# Antibody Recognition of a Bacterial TNase-like Domain

## The target and its site

The target is a bacterial TNase-like domain-containing protein, and the sequence shown may be one domain of it. Domains of this family resemble staphylococcal nuclease, an enzyme that cuts nucleic acids.

Target sequence: MIGAVIMCLVVAASDADTVRCADGRRVRLAGISALERDGSCNSRPYCPAMRHKQAQPIAARLTLGRTIAFRVVGKSYDRDVGENKALRCALVQSGAAVEWPRYMRRYRLRGCGR

The binder is an antibody Fv, a heavy-chain variable domain paired with a light-chain variable domain. Residues are numbered sequentially along each chain, not by an antibody numbering scheme.

Starting design: VH: QVQLQQSGSEMARPGASVKLPCKASGDTSKNYIIHWVKQRHGHGPEWIGNIAPEYGVANYAEKFKNKVTLTVDRSSRTVYMHLSRLTSEDSAVYYCTRNSPPVPLAYWGQGTSLTVSS VL: DILMTQTPLSLPVSLGDQASISCRSSQNLLLDNELVAIEWYLQRPGQSPKLLIYKVSNRASGVPDRFSGSGSGTDFTLKISRVEAEDLGIYYCFQILDDPLTFGGGTKLEIK

Here is the predicted structure of the unmutated complex.
């Protein structure tokens, strides 16, 4: 439900912008984009330089085995779109993901420069 | 039905290392978290850390970072807790636990009693 | 680290009494008005801890309705309306908000 906060015990992190919670939910991290496995970028011209091979382990270390609170701000196919500023900004600061301006505006998210 | 098998007791000398197993059975879930908890006699439990066995990714409480290493043998579905440079302070019961939504410590092993003595 | 402080350390009771155990966290465990990251466990002698309450007030499967949890923010309470012999042991509160996950120091419920 949009507006709700969920507690996500992260049990899977196959890429740098989506996690799977222990309850089966898939959470897409709000307002950011990471490169796909094949190097493609869906957020052009806002693309991270870091390849999936390097980005995924960073995201895994930041999320797996941790319980992360996400505020649900939207839906994307079978995923909830979840906001957690500390996690979003850790991924951006590491270079594993970039902020996607269209979705930063859509979800009214504050940028990581603050 | 999920069961976590631990060894019942382990003995070690000061300065040695020990490797405590936690074998998960009765469940085919691939994505779960195994936590470890230390409890000294007469004391409350302490969370040591956890591991995501599918990925081999571990998290540690700061207190245990230089004492504990968590590893996994995925083929046997066994997680190991390695304790190094043992002292009498390491004598305790060590539990492994596994999550079940929404609870992180839902299933508990029977515990391994570690005794470190000269 | 989030400190979890329980009171009392020991709670002597007679069977049939009401019992009340307090837990205070060093940080707010309520996220966004709805999310509360606290659990209660009972450890009977010689056993591993068993979950009683999750998310402040939800009883785990098989837990009798004489157990109730309440609280918000930093202050949480576990109540037992009529203590039975099987309720004796050590009670721990536990926070799941942030690493390291931390237990309270325990409250021993024992017969007077």
């Amino acid at each position: 439900m949009i507006g709700a906060v969920i507690m996500c015990l992260v049990v899977a992190a196959s890429d740098a912008d989506t996690v799977r919670c222990a309850d089966g939910r898939r959470v897409r991290l709000a307002g950011i984009s990471a490169l796909e496995r094949d190097g493609s970028c869906n957020s052009r011209p806002y693309c991270p330089a870091m390849r999936h091979k390097q980005a995924q382990p960073i995201a895994a270390r930041l999320t797996l085995g941790r319980t992360i609170a996400f505020r649900v701000v939207g839906k994307s196919y079978d995923r909830d779109v979840g906001e957690n500023k500390a996690l979003r900004c850790a991924l951006v600061q590491s270079g594993a993901a970039v902020e996607w301006p269209r979705y930063m505006r859509r979800y009214r998210l504050r940028g990581c420069g603050r | 039905q999920v069961q976590l098998q631990q060894s019942g007791s382990e003995m070690a000398r000061p300065g040695a290392s020990v490797k405590l197993p936690c074998k998960a059975s009765g469940d085919t879930s691939k994505n779960y978290i195994i936590h470890w908890v230390k409890q000294r006699h007469g004391h409350g439990p302490e969370w040591i850390g956890n591991i995501a066995p599918e990925y081999g990714v571990a998290n540690y409480a700061e207190k245990f970072k230089n004492k504990v290493t968590l590893t996994v043998d995925r083929s046997s579905r066994t997680v190991y807790m390695h304790l190094s440079r043992l002292t009498s302070e390491d004598s305790a019961v060590y539990y492994c636990t596994r999550n079940s939504p929404p609870v992180p410590l839902a299933y508990w092993g029977q515990g391994t009693s570690l005794t470190v003595s000269s | 680290d989030i400190l979890m402080t329980q009171t009392p350390l020991s709670l002597p009771v007679s069977l049939g009494d009401q019992a009340s155990i307090s837990c205070r966290s060093s940080q707010n465990l309520l996220l966004d008005n709805e999310l509360v990251a606290i659990e209660w466990y009972l450890q009977r002698p010689g056993q591993s801890p068993k979950l009683l309450i999750y998310k402040v007030s939800n009883r785990a499967s098989g837990v009798p309705d004489r157990f109730s949890g309440s609280g918000s923010g930093t202050d949480f309470t576990l109540k037992i309306s009529r203590v039975e012999a099987e309720d004796l042991g050590i009670y721990y509160c536990f926070q799941i908000l942030d690493d390291p996950l931390t237990f309270g120091g325990g409250t021993k419920l024992e017969i007077k």

The antibody sits across a strand of the target that runs from Val5 to Ala12 and is rich in hydrophobic side chains. Beside it lie the loop residues Ala13, Ala22, Asp23 and Leu64, the neighboring Gly65 and Arg66, and Ala60 on a helix. In the starting model, heavy-chain CDR-H2 covers the Leu64 region, CDR-H1 and CDR-H3 reach Leu9, Val11 and the Ala22–Asp23 loop, and light-chain CDR-L1 rests on Val5, Ile6 and Met7.

Every structure and every verdict on binding here is computed; nothing has been measured. Each step below is compared with the reference, meaning the best design so far.

## The Leu64 surface and the Gly65–Thr67 strand

Think of the combined swap heavy-chain Ala52Glu, heavy-chain Tyr55Arg and light-chain Leu31Tyr as a large predicted downgrade to binding; the reference stays. In the reference, heavy-chain Ala52 lies against target Leu64, while heavy-chain Tyr55 packs on Ala12, Ala13 and Leu64 and its side chain hydrogen-bonds to the backbone of Ala13. Light-chain Leu31 rests on Met7. The variant yields no binding arrangement that can be trusted, so its new contacts cannot be read. Placing charged side chains against greasy Leu64 is a likely problem, though the three swaps cannot be separated.

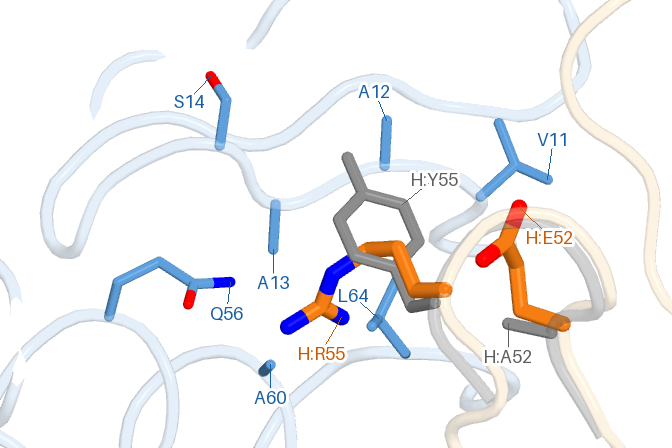
Heavy-chain Tyr55Arg and Ala52Glu near target Ala12, Ala13 and Leu64, with the old side chains in gray, the new ones in orange and the target's residues in blue; the variant is laid onto the earlier design's pose. Throughout, dashed lines are the polar contacts of just the one model drawn; the text follows the consensus of the predictions, so the two can differ.

The next swap is light-chain Leu101Tyr, in CDR-L3. This variant, modelled in complex with the target, is seemingly a stronger binder, and it becomes the new reference. Leu101 has no steady contact with the target. Tyr101 packs on Thr67 and hydrogen-bonds to it, and also to the backbones of Gly65 and Thr67. The backbone of light-chain Ile96 gains a hydrogen bond to Thr67 as well. Some heavy-chain packing on Leu9 and Val11 disappears in exchange. The likely reason for the gain is that tyrosine brings a polar group to a polar stretch where leucine could offer none.

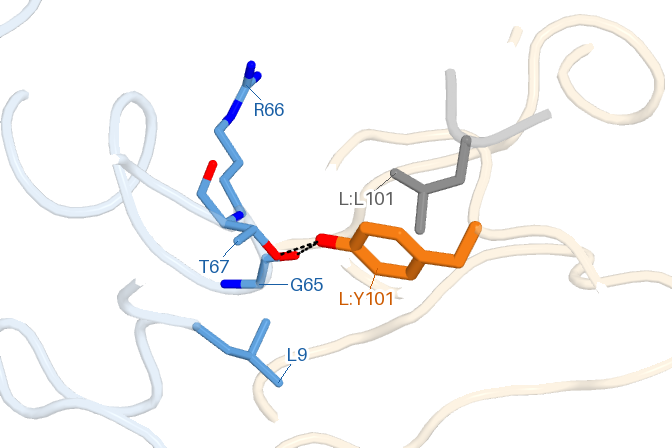
Light-chain Leu101Tyr beside target Gly65, Arg66 and Thr67.

## The polar and hydrophobic faces of CDR-H2

Applied to this binder, heavy-chain Asn50Gln is predicted to be strongly detrimental to binding the target, and the reference stays. The side chain of Asn50 hydrogen-bonds to the backbone of target Gly65. Glutamine carries the same amide group on a longer side chain, yet the model finds no dependable placement for the variant. The extra length probably does not suit this spot, which would make size as important here as polarity.

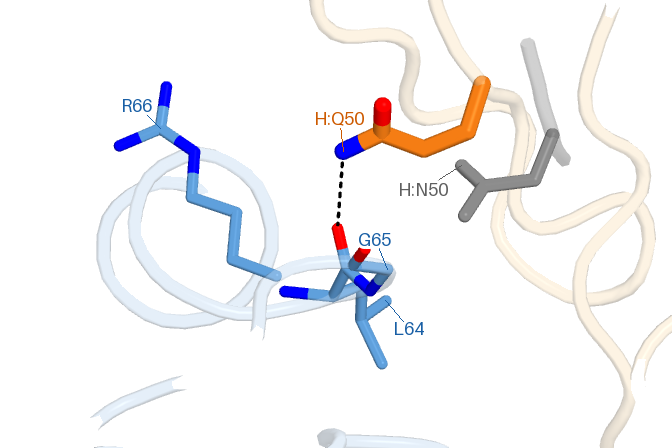
Heavy-chain Asn50Gln near target Leu64, Gly65 and Arg66.

Heavy-chain Val57Arg, heavy-chain Ser100Val and light-chain Tyr101Gln, taken together, are strongly unfavorable for binding by prediction. The reference stays. Heavy-chain Val57 packs on Leu64; Arg57 instead lies against target Arg61, placing two positive charges close together. Light-chain Gln101 keeps only a slight touch on Thr67 and loses the hydrogen bonds that Tyr101 makes. Heavy-chain Ser100 grazes Ala22, and Val100 makes no lasting contact. Repulsion between the two arginines may contribute, but so may the lost tyrosine, and the step does not divide the blame.

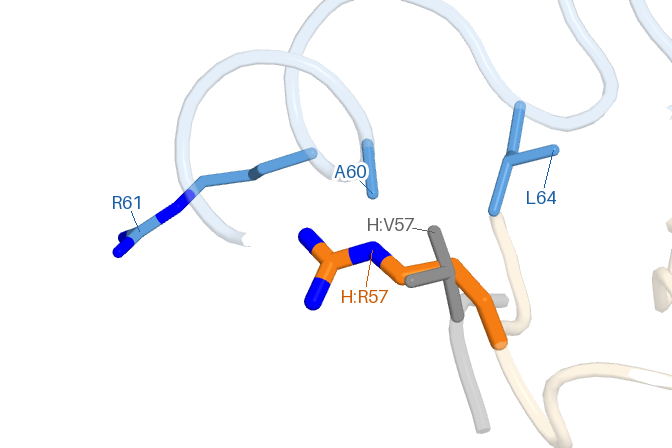
Heavy-chain Val57Arg near target Ala60, Arg61 and Leu64.

Think of heavy-chain Asn59Gly as a large predicted downgrade to binding, one that leaves the reference in place. The side chain of Asn59 hydrogen-bonds to the backbone of target Leu64. Glycine has no side chain with which to replace that bond, and the variant's modelled position is too uncertain to interpret. Because this swap is made alone, the loss belongs to position 59, and the missing polar group is the natural inference.

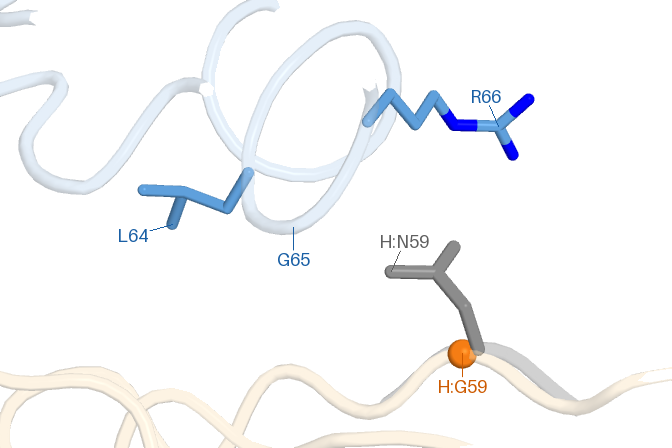
Heavy-chain Asn59Gly near target Leu64, Gly65 and Arg66, with the variant laid onto the earlier design's pose.

## CDR-L1 and its neighbors

The next variant combines heavy-chain Val57Tyr, light-chain Leu31Phe and light-chain Lys55Pro. Modelled in complex with the target, it is seemingly a far weaker binder, and the reference stays. Heavy-chain Val57 packs on Leu64, light-chain Leu31 packs on Val5, and light-chain Lys55, in CDR-L2, lightly touches Asp23. None of the replacements can be placed with confidence. Two of them put a bulky aromatic ring where a smaller aliphatic side chain sits, which may crowd the interface, but the swaps are not tested apart.

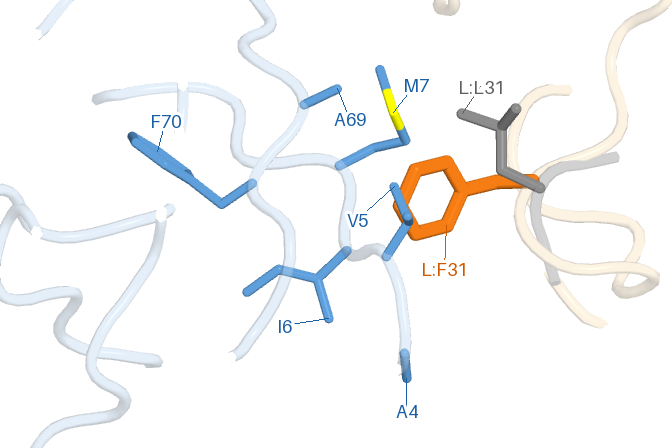
Light-chain Leu31Phe near target Val5, Ile6 and Met7, with the variant laid onto the earlier design's pose.

Applied to this binder, light-chain Leu35Met is predicted to be neutral for binding the target, so the reference is kept. Leu35 packs on target Met7, whereas Met35 has no steady contact. The lost contact might suggest a penalty, but none is predicted. Both side chains are hydrophobic and of similar size, which may be why the exchange is tolerated.

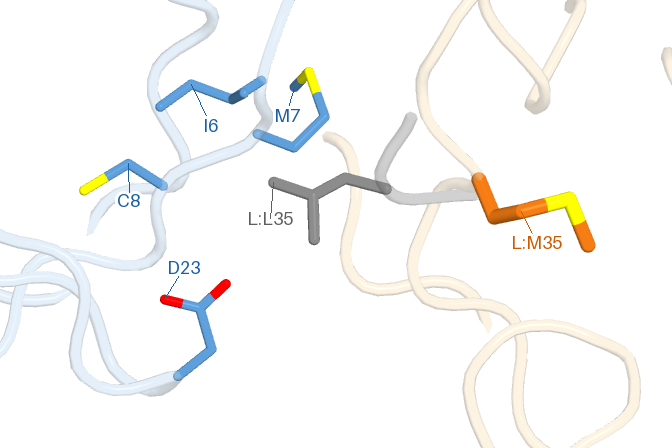
Light-chain Leu35Met near target Ile6 and Met7.

Heavy-chain His35Tyr, Tyr55Asn and Asn59Ser, made together, are strongly unfavorable for binding by prediction, and the reference stays. His35, in CDR-H1, only brushes Leu9. Tyr55 packs on Ala12, Ala13 and Leu64 and hydrogen-bonds to the backbone of Ala13, while Asn59 hydrogen-bonds to the backbone of Leu64. The variant has no trustworthy pose. Asparagine at 55 lacks the aromatic ring that covers this hydrophobic patch, a plausible cost, though one that cannot be isolated from the other two swaps.

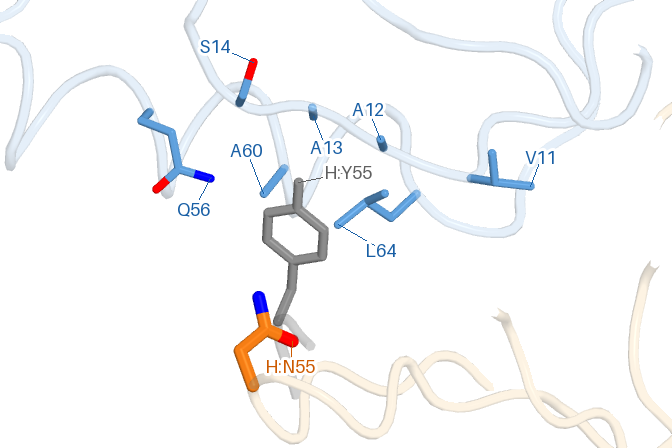
Heavy-chain Tyr55Asn near target Ala12, Ala13 and Leu64, with the variant laid onto the earlier design's pose.

## CDR-H1 beside Arg20

Think of heavy-chain Asn31Asp as a predicted upgrade to binding; it is carried forward as the new reference. Asn31 packs on target Ala12, and Asp31 does the same, so the listed contacts do not explain the gain. The change is essentially one of charge: a neutral side chain becomes a negative one. With the positively charged Arg20 of the target nearby, electrostatic attraction is a reasonable inference.

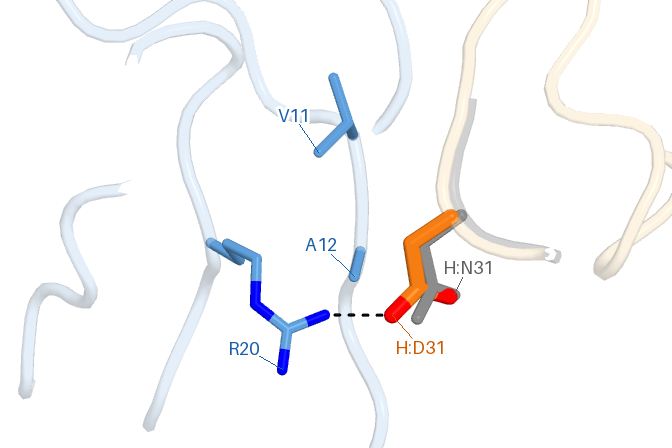
Heavy-chain Asn31Asp near target Val11, Ala12 and Arg20.

## The light-chain loops

The light-chain Leu31Val variant, modelled in complex with the target, is seemingly no different as a binder, and the reference stays. Leu31 packs on Met7, while Val31 packs on both Val5 and Met7. Both residues are aliphatic, so the hydrophobic character of the contact survives the small loss of size.

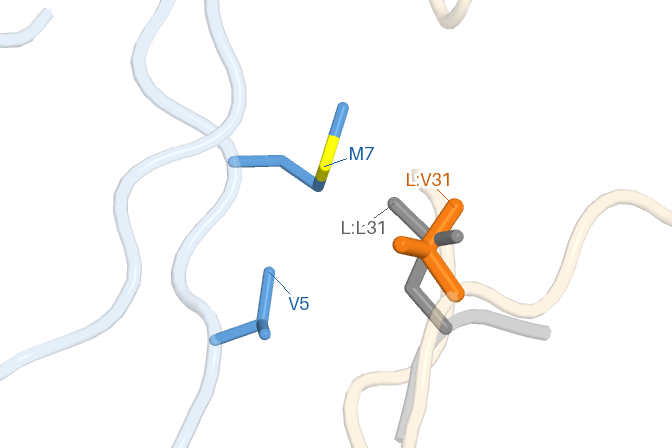
Light-chain Leu31Val near target Val5 and Met7.

Applied to this binder, light-chain Asp99Leu is predicted to be beneficial for binding the target, and it becomes the new reference. Asp99, in CDR-L3, makes no steady contact, despite carrying a charge opposite to that of nearby Arg66. Leu99 packs on Arg66, while heavy-chain Asn50 loses its packing on Gly65. Leucine probably gains by resting against the carbon-rich part of the arginine side chain.

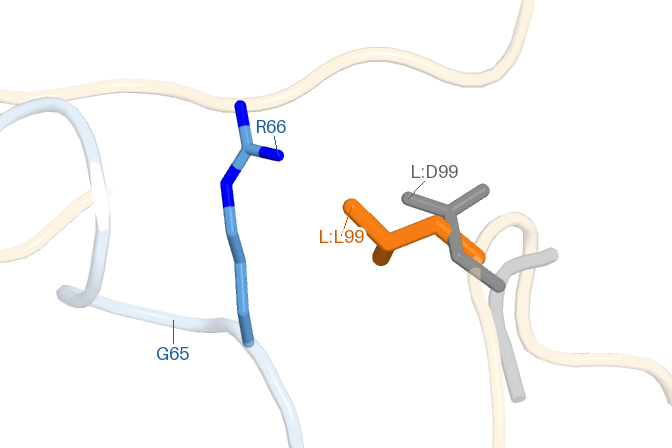
Light-chain Asp99Leu near target Gly65 and Arg66.

## The CDR-H3 loop and the upper strand

Heavy-chain Glu54Gly, Ser100Gly and Pro102Gly, made together, are favorable for binding by prediction, and the trio is carried forward as the new reference. Position 54, in CDR-H2, has no steady contact before or after. In CDR-H3, Ser100 grazes Ala22, and Gly100 grazes Leu9 as well; Pro102 packs on Asp23, whereas Gly102 only skims Leu9. Around them, contacts trade places. Heavy-chain Pro101 gains a backbone-to-backbone hydrogen bond with Asp23, heavy-chain Asp31 packs on Val11, and light-chain Ile96 packs on Met7. Lost are the packing of Pro101 on Ala22, that of light-chain Leu97 on Met7, and a salt bridge from light-chain Lys55 to Asp23. Smaller residues may let CDR-H3 settle differently, but no single glycine can claim the gain.

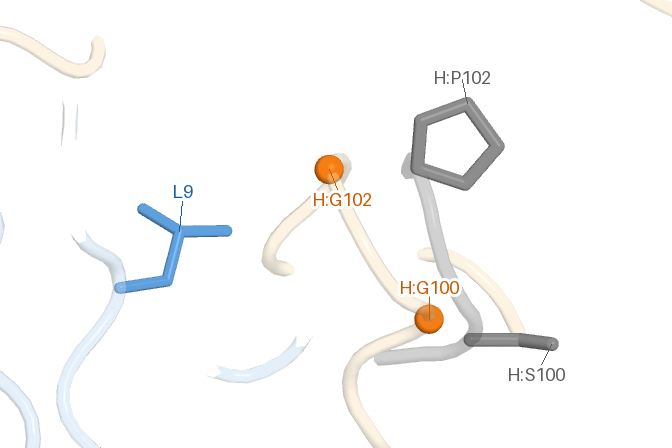
Heavy-chain Pro102Gly and Ser100Gly near target Leu9, with the old binder laid onto the new pose.

Think of heavy-chain Tyr32Gln as a predicted neutral edit for binding; the reference stays. Tyr32, in CDR-H1, makes only a glancing contact with Val11, and so does Gln32. A side chain that contributes so little probably has little to lose.

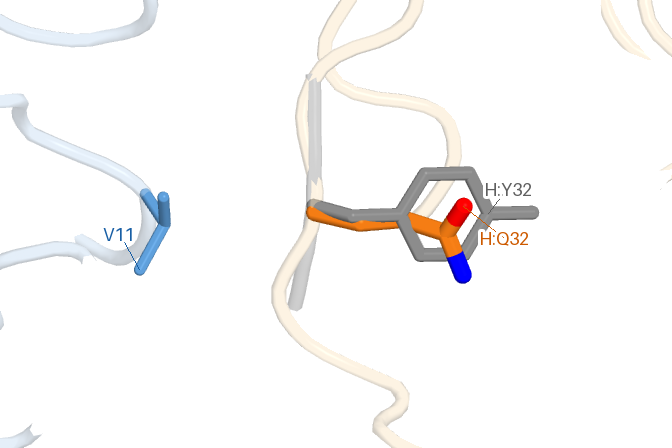
Heavy-chain Tyr32Gln near target Val11.

The heavy-chain Tyr55Phe variant, modelled in complex with the target, is seemingly no different as a binder, and the reference is unchanged. Both residues pack on Ala12, Ala13 and Leu64, but phenylalanine lacks the hydroxyl and gives up the hydrogen bond to the backbone of Ala13. Light-chain Leu35 gains packing on Val5. The aromatic ring appears to matter more here than the hydroxyl.

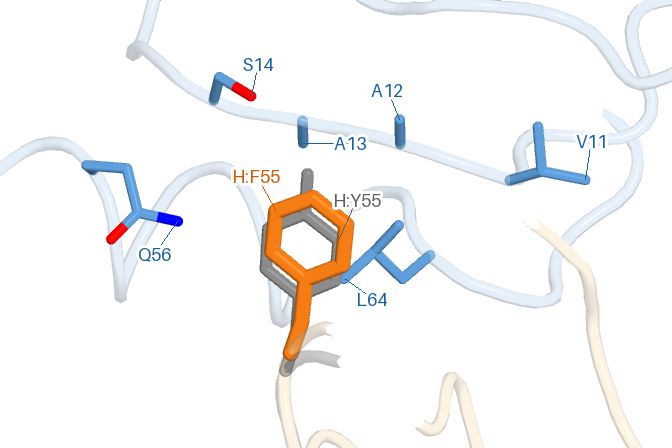
Heavy-chain Tyr55Phe near target Ala12, Ala13 and Leu64.

Applied to this binder, the combined heavy-chain swap Asn99His, Gly100Val and Pro104Gly is predicted to be detrimental to binding the target, and the reference stays. Asn99 grazes Val11 and Ala22, while His99 packs on Leu9. Pro104 packs on Leu9, but Gly104 has no side chain to do so, and Val100 loses the light touches of Gly100. Although light-chain Tyr101 gains hydrogen bonds to the backbones of Gly65 and Thr67, Pro101 loses its backbone bond with Asp23, Asp31 its packing on Arg20, and Val57 its packing on Arg61. This wider loosening fits the decline, without showing which swap causes it.

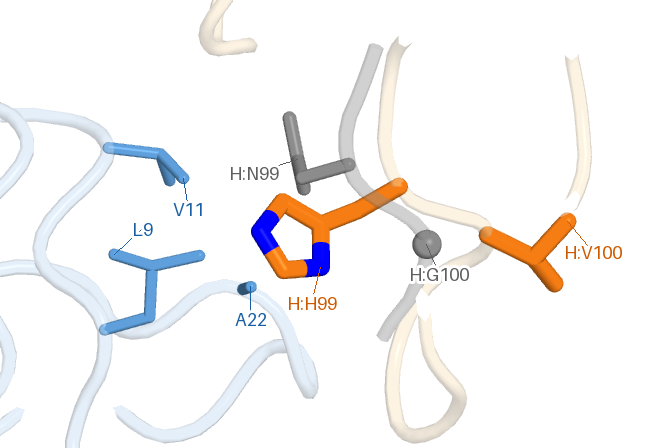
Heavy-chain Asn99His and Gly100Val near target Leu9, Val11 and Ala22.

## The best design and its lessons

The best design is the reference that stands after these steps. It carries heavy-chain Asn31Asp, Glu54Gly, Ser100Gly and Pro102Gly, with light-chain Asp99Leu and Leu101Tyr.

Final design: VH: QVQLQQSGSEMARPGASVKLPCKASGDTSKDYIIHWVKQRHGHGPEWIGNIAPGYGVANYAEKFKNKVTLTVDRSSRTVYMHLSRLTSEDSAVYYCTRNGPGVPLAYWGQGTSLTVSS VL: DILMTQTPLSLPVSLGDQASISCRSSQNLLLDNELVAIEWYLQRPGQSPKLLIYKVSNRASGVPDRFSGSGSGTDFTLKISRVEAEDLGIYYCFQILDLPYTFGGGTKLEIK

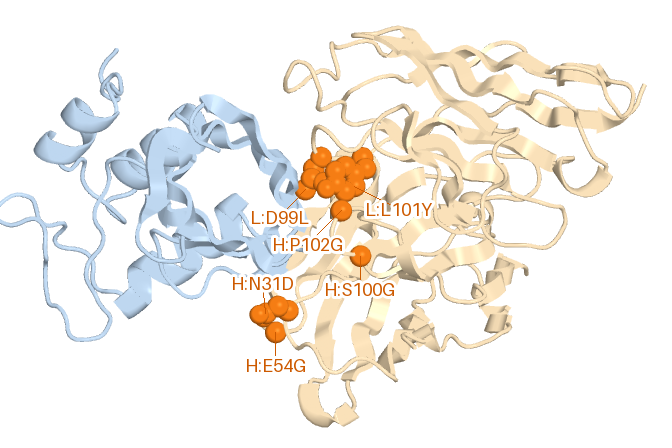
The whole final complex, with the target in pale blue, the binder in pale orange and the side chains that differ from the start as orange spheres.

It is predicted to bind far better than the starting design, through an interface modelled with confidence. Heavy-chain Asp31 now forms a salt bridge with Arg20, in keeping with the charge argument.

What this target wants, according to the predictions, is a hydrophobic center with well-placed polar contacts around it. On the heavy chain, positions 50 and 59 favor asparagine: glutamine at 50 and glycine at 59 each bring a large predicted loss on their own. Position 55 favors an aromatic ring over Ala12, Ala13 and Leu64, and tyrosine and phenylalanine serve about equally. Small hydrophobic residues suit positions 52 and 57; the charged or bulky replacements there fare badly, but only in combinations. An acid at position 31 suits the neighborhood of Arg20.

On the light chain, position 101 favors tyrosine beside Gly65 and Thr67, and position 99 favors leucine against Arg66. Positions 31 and 35 accept a modest change of aliphatic or similar hydrophobic side chain, while aromatic rings at 31 appear only in combinations that fail. In CDR-H3, glycines at 100 and 102 belong to a favorable set, and proline at 104 offers packing on Leu9, though neither effect is isolated. The predictions advise against placing positive charge beside Arg61, charged groups against Leu64, or side chains that cannot replace the hydrogen bonds of CDR-H2.